A leucine on a helix of D-ribose pyranase from Proteus mirabilis sits at the heart of the site considered here, with acidic side chains and a proline-bearing loop nearby. What does such a surface ask of a nanobody? The structures and binding effects that follow are all computed predictions, and none is a measurement.

The target sequence is: MKKGVLLNSSISSVIARLGHTDKITIADAGLPIPSSVERIDLALTQGIPDFMSVLQTITHEMQVEAVMLAIEIKNINPLLFSEITRYLHLLEQQQKKPIEIIYVTHEEFKTQLPDNKAVIRTGECSPYANIVLFSGVTF

The starting nanobody is: QLQLVESGGGLVQAGGSLRLSCTASGSTSYMGWFRQGPGKEREFVAVINVYSGSTYYVDSVKGRFTISRDNAKNTLYLQMNSLKSEDTAVYYCAALAYGGGEYKIYWGKGTRVTVSS

Numbering runs sequentially along each chain and follows no antibody scheme. The leucine is target Leu79, and at the start the binder surrounds it with Tyr30, Phe34, Val47, Ala94 and Ile105. Every substitution is in the binder, and each step is made on and compared with the baseline, the best design so far.

What happens with asparagine in place of Tyr51 and isoleucine in place of Ala95?

Result: Computed binding goes down, and the starting design remains the baseline. Tyr51 rests against target Gln46 and Gly47, while Ala95 only grazes target Leu79. The variant cannot be placed reliably on the target, so the loss of the ring and the added bulk at 95 both remain possible causes.

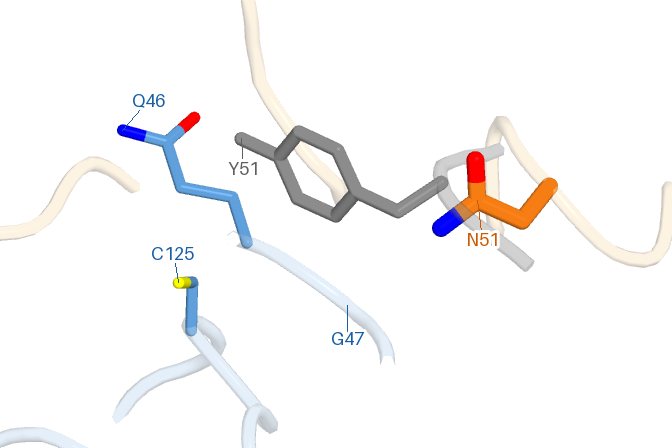
Asparagine in place of Tyr51, near target Gln46, Gly47 and Cys125, with the old side chain gray, the new one orange and the target's residues blue. In every panel, a dashed line is a polar contact in that particular model; the text counts only contacts that most of the models share.

How does phenylalanine in place of Ser52 fare?

Result: It underperforms in silico, so serine stays. Ser52 lies against Asp50 in a target loop. A large nonpolar ring may be a poor neighbor for that carboxylate, though the model offers no dependable arrangement in which to check.

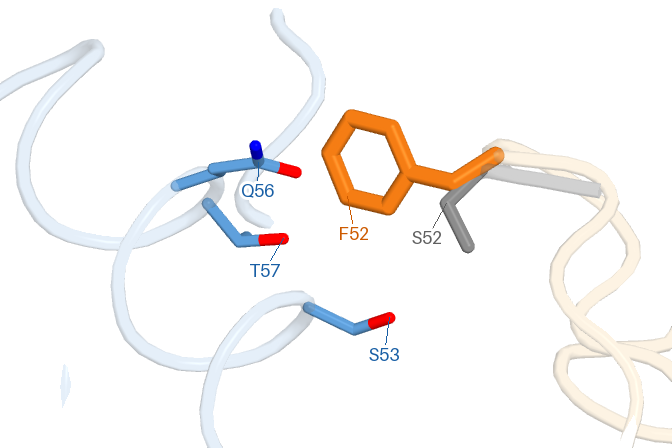
Phenylalanine in place of Ser52, with the old binder laid onto the new pose, beside target Ser53, Gln56 and Thr57.

What about arginine in place of Tyr30, together with asparagine in place of Ile105?

Result: This is a better predicted binder, and it becomes the baseline. Tyr30 touches target Leu79 and Ser126 and hydrogen-bonds to Glu124. Arg30 keeps the Leu79 contact and forms salt bridges with target Glu83 and Glu124, a plausible match of positive charge to an acidic patch. Asn105 touches target Pro78, where isoleucine also reaches Leu79. The credit cannot be divided between the substitutions.

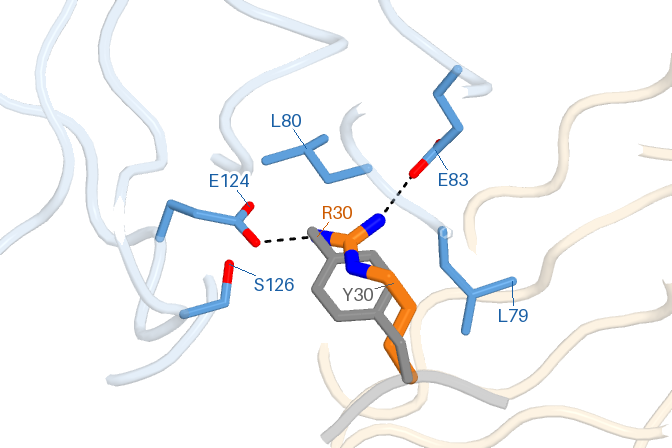
Arginine in place of Tyr30, among target Leu79, Leu80, Glu83, Glu124 and Ser126.

What does leucine in place of Arg30 do?

Result: The design is far less likely to bind, by the model, and arginine is retained. No trustworthy pose emerges. Leucine could in principle cover target Leu79, but it cannot form the salt bridges to Glu83 and Glu124, which suggests that nonpolar contact alone is insufficient here.

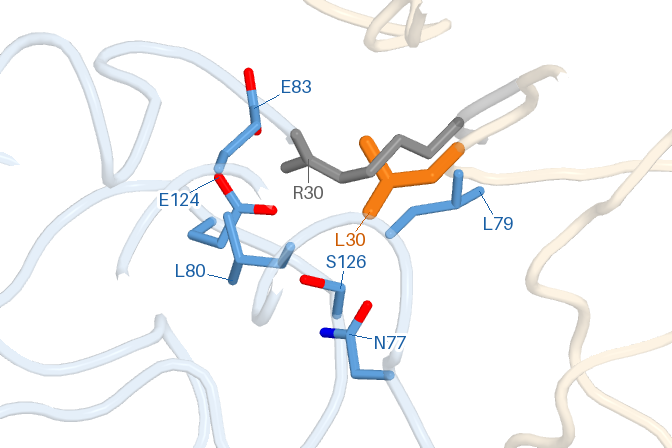
Leucine in place of Arg30, with target residues including Leu79, Glu83 and Glu124.

And tryptophan in place of Asn105?

Result: Computed binding falls steeply, leaving the baseline as it is. Asn105 sits against target Pro78, where a bulky indole may not fit. That is only an inference, since the variant's position on the target is uncertain.

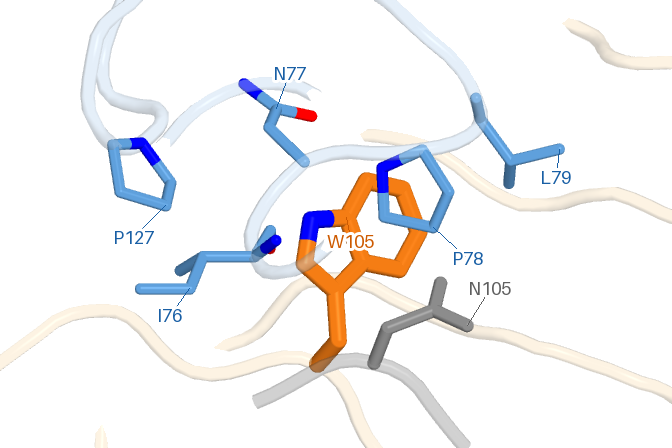
Tryptophan in place of Asn105, near target Ile76, Asn77, Pro78, Leu79 and Pro127.

What follows from arginine in place of Val47 and tyrosine in place of Ser52?

Result: The pair underperforms badly in silico and is dropped. Val47 nestles against target Leu79 and Glu83, and Ser52 now just brushes target Asp50. Both replacements are much larger, so crowding is conceivable, but the model settles on no reliable complex and neither can be singled out.

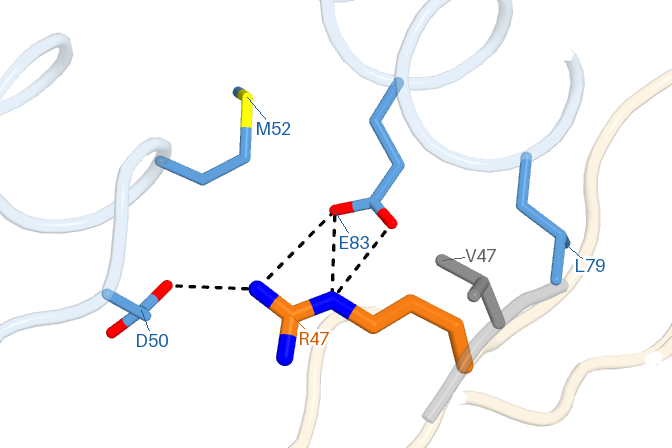
Arginine in place of Val47, near target Asp50, Met52, Leu79 and Glu83.

How does the design respond to methionine in place of Arg30 and asparagine in place of Ser54?

Result: It is a far poorer predicted binder, and neither substitution is kept. Met30 lies on target Leu79 and Leu80 but gives up the salt bridges to Glu83 and Glu124. Asn54 hydrogen-bonds to target Asp50 and Ser53, which serine scarcely reaches, and binder Ser52 also bonds to Asp50. These gains may fail to offset the loss of polar contacts at 30, a reading that agrees with the leucine variant.

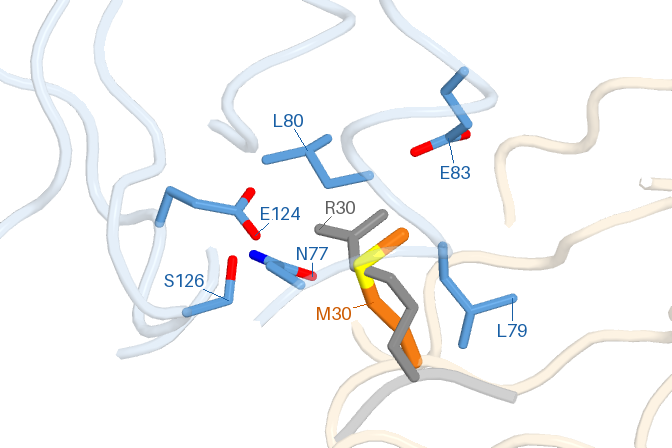
Methionine in place of Arg30, with target residues including Leu79, Leu80, Glu83 and Glu124.

What comes of leucine in place of Val47?

Result: Computed binding goes up sharply, and Leu47 joins the baseline. Valine touches target Leu79 and Glu83, whereas the longer leucine meets Ser82 and Glu83 on the same helix. Around it, binder Asn49 gains a hydrogen bond to Glu83 and binder Phe44 settles against target Arg86. Binder Arg30 trades its salt bridge with Glu124 for one with Asp50. The extra carbon seems to help by reseating this whole face of the nanobody.

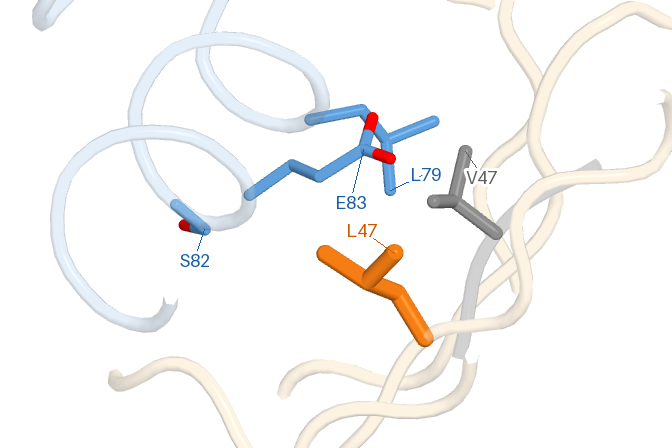
Leucine in place of Val47, beside target Leu79, Ser82 and Glu83.

What is the effect of valine in place of Tyr51?

Result: The variant slightly outperforms the baseline in silico and replaces it. Tyr51 by now leans on target Asp50, which the smaller valine hardly contacts. Withdrawing a ring from beside the carboxylate may be mildly helpful, but no new contact explains the gain.

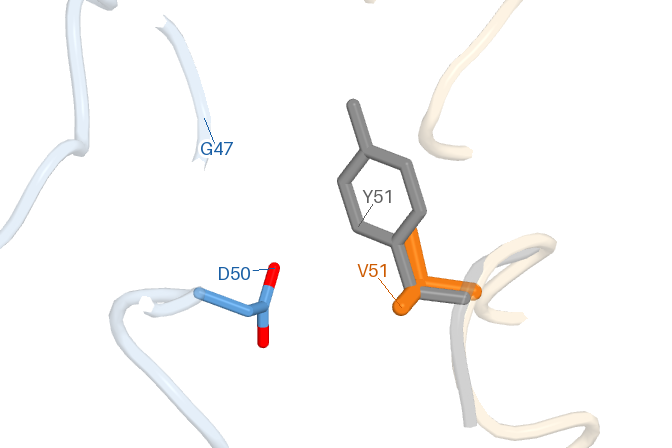
Valine in place of Tyr51, near target Gly47 and Asp50.

Where do tyrosine in place of Arg30 and valine in place of Asn105 lead?

Result: By the model, binding is far less likely, so the baseline holds. The pose shifts, and Tyr30 exchanges arginine's salt bridges to target Asp50 and Glu83 for wider packing and a hydrogen bond to Glu124. In the baseline, Asn105 hydrogen-bonds to target Asn77 and the backbone of Leu79, whereas valine, lacking a polar side chain, keeps only the Pro78 contact. Binder Asn49 also loses its bond to Glu83. Either substitution could contribute.

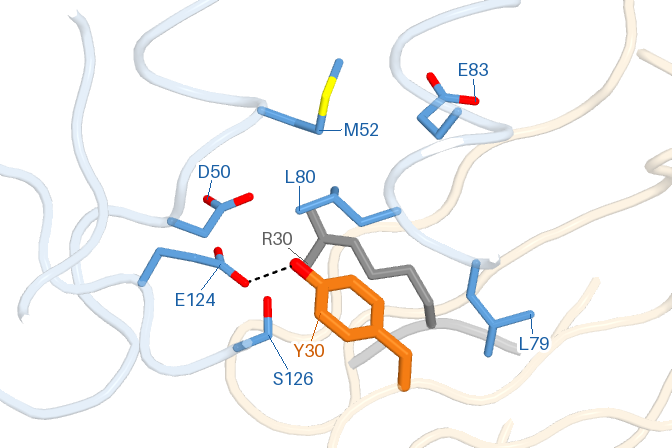
Tyrosine in place of Arg30, with target residues including Asp50, Leu79, Glu83 and Glu124.

How about histidine in place of Leu47?

Result: Computed binding drops a long way, and leucine stays. His47 hydrogen-bonds to target Glu83 but touches Leu79 instead of Ser82. The links that arrive with leucine disappear: binder Arg30 to target Asp50, Phe44 to Arg86, and Asn49 to Glu83. A new hydrogen bond apparently does not repay the disturbance to its neighbors.

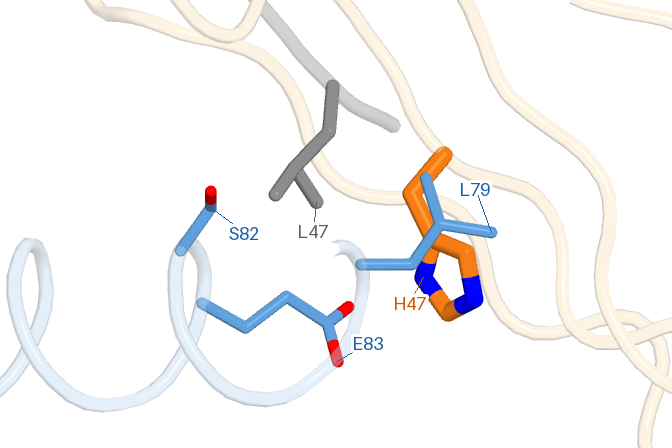
Histidine in place of Leu47, beside target Leu79, Ser82 and Glu83.

What does tyrosine in place of Met31 bring?

Result: A poorer predicted binder, which is set aside. Both side chains merely skim target Leu79, but binder Leu47 slips from target Ser82 to Leu79. The cost may be indirect, perhaps arising from altered packing within the nanobody.

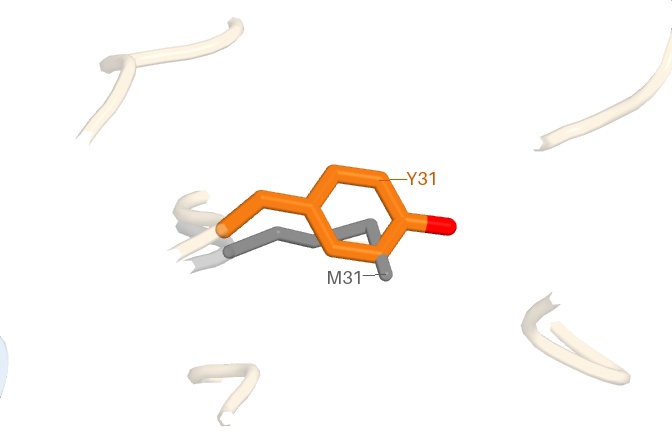
Tyrosine in place of Met31, with no target residue close enough to be drawn.

What happens with histidine in place of Tyr98?

Result: Computed binding is essentially unchanged, and the baseline keeps tyrosine. His98 makes a hydrogen bond to Gln46, a target loop residue that Tyr98 only grazes. Such a bond may do little more than replace one with water.

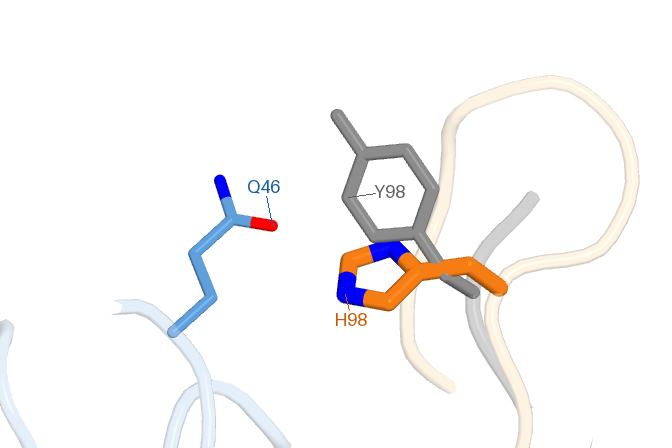
Histidine in place of Tyr98, next to target Gln46.

How does tryptophan in place of Tyr103 compare?

Result: It performs about equally in silico and is not carried forward. Either ring lies against target Cys125 and Ser126, and tryptophan adds a hydrogen bond to target Gln46 without evident benefit. This loop appears to accept either aromatic side chain.

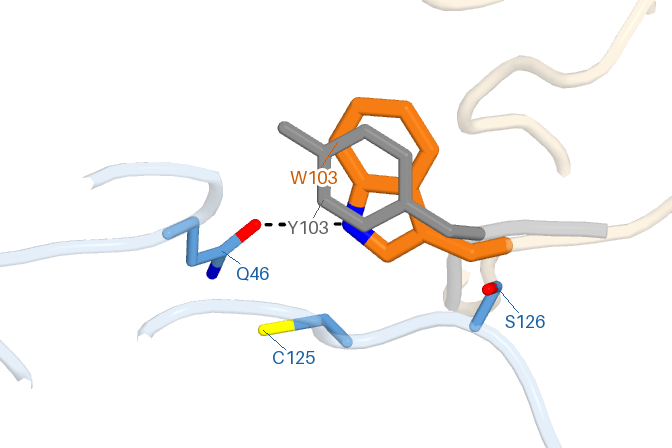
Tryptophan in place of Tyr103, near target Gln46, Cys125 and Ser126.

And what of tryptophan in place of Ala95?

Result: The model rates this design less likely to bind, so alanine remains. For all its size, tryptophan has just as marginal a contact with target Leu79. Elsewhere, binder Tyr56 leaves target Leu90, and the backbone of binder Tyr57 loses its hydrogen bond to target Arg86. Bulk at 95 may unsettle contacts farther along the helix.

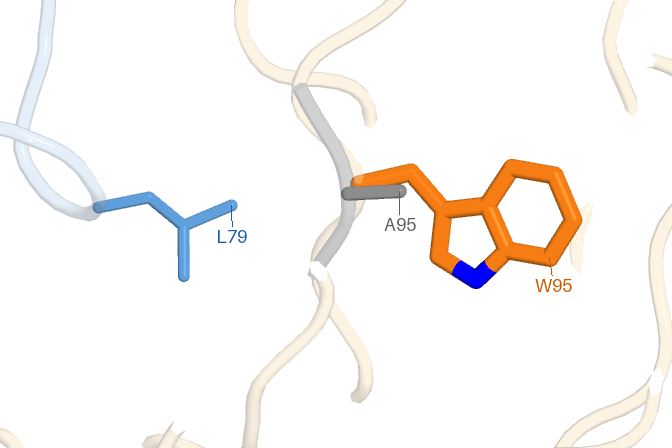
Tryptophan in place of Ala95, near target Leu79.

What does valine in place of Leu47 do in the present baseline?

Result: It underperforms by a wide margin in silico, and Leu47 is kept. Valine touches target Leu79 rather than Ser82, binder Asn49 lets go of target Glu83, and binder Arg30 swings from target Asp50 to Glu124. This mirrors the opposite substitution and supports the idea that leucine positions its neighbors.

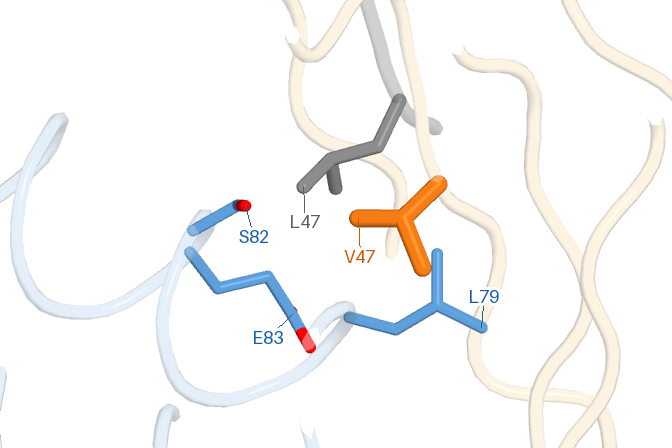
Valine in place of Leu47, beside target Leu79, Ser82 and Glu83.

What comes of tyrosine in place of Arg30 along with tryptophan in place of Tyr103?

Result: Predicted binding stays about level, and the baseline stands. In a shifted pose, Tyr30 lacks the salt bridges but covers target Leu79, Leu80 and Ser126 and hydrogen-bonds to Glu124. Trp103 meets target Pro127 instead of Cys125 and Ser126. Arginine is therefore dispensable in this combination. The contrast with the Tyr30 and Val105 pair suggests that losing Asn105 is costly, that Trp103 compensates, or both.

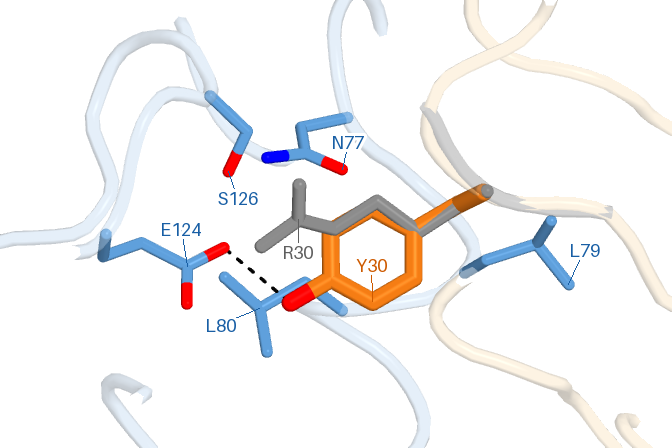
Tyrosine in place of Arg30, with the old binder laid onto the new pose, near target Asn77, Leu79, Leu80, Glu124 and Ser126.

How does arginine in place of Asn49 fare?

Result: It makes a far poorer predicted binder, and asparagine stays. Asn49 hydrogen-bonds to target Glu83, while Arg49 forms salt bridges with Asp50 and Glu83, the very partners of binder Arg30. Arg30 moves from Asp50 to Glu124, and binder Phe44 and Tyr56 lose contact with target Arg86 and Tyr87, respectively. The arginines probably compete for the same acids, at the expense of packing on the helix.

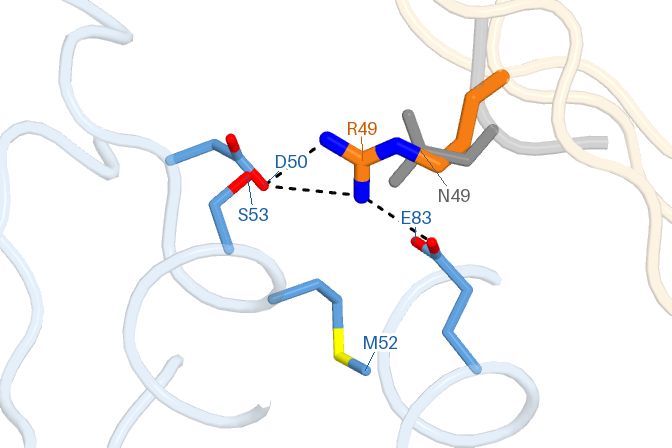
Arginine in place of Asn49, near target Asp50, Met52, Ser53 and Glu83.

The best design overall carries arginine in place of Tyr30, leucine in place of Val47, valine in place of Tyr51 and asparagine in place of Ile105. It far outperforms the start in silico, and its interface is predicted with confidence.

Its sequence is: QLQLVESGGGLVQAGGSLRLSCTASGSTSRMGWFRQGPGKEREFVALINVVSGSTYYVDSVKGRFTISRDNAKNTLYLQMNSLKSEDTAVYYCAALAYGGGEYKNYWGKGTRVTVSS

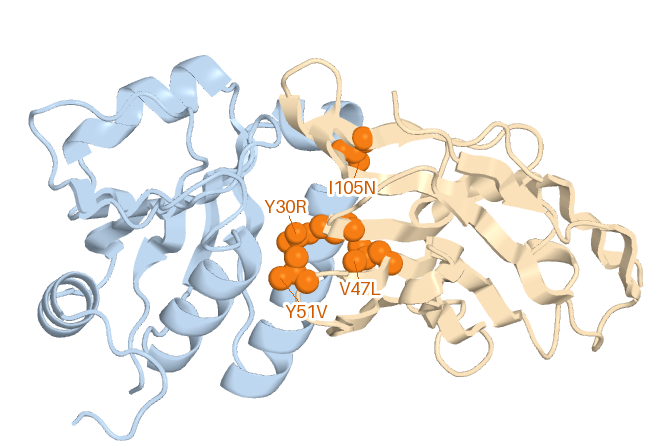
The whole final complex, with the target pale blue, the binder pale orange and the side chains that differ from the start as orange spheres.

What, then, does this target want from a binder? The predictions favor close packing along the target's helical stretch from Pro78 to Leu90. Binder Phe34, Ala94 and Trp107 cover the Pro78 and Leu79 end, Phe44 and Tyr56 lie farther along, and the binder's Asp59 and Tyr57 backbone hold target Arg86. The clearest preference is for leucine at binder position 47, against target Ser82 and Glu83, where valine and histidine do far worse.

Around this packing, the predictions favor well-placed polar groups on the binder. Arg30 bridges target Asp50 and Glu83, although tyrosine does about as well there when paired with Trp103. Compact asparagines suit position 49, facing target Glu83, and position 105, facing Asn77 and the Leu79 backbone. Tyrosine or tryptophan serves at 103 against the target's Cys125 loop, and valine has a slight edge over tyrosine at 51.

The predictions disfavor a purely nonpolar side chain at binder position 30, a competing arginine at 49, and large aromatic rings at 31, 52, 95 and 105. An added hydrogen bond or salt bridge does not by itself raise computed binding, so each is best judged alongside the contacts it displaces.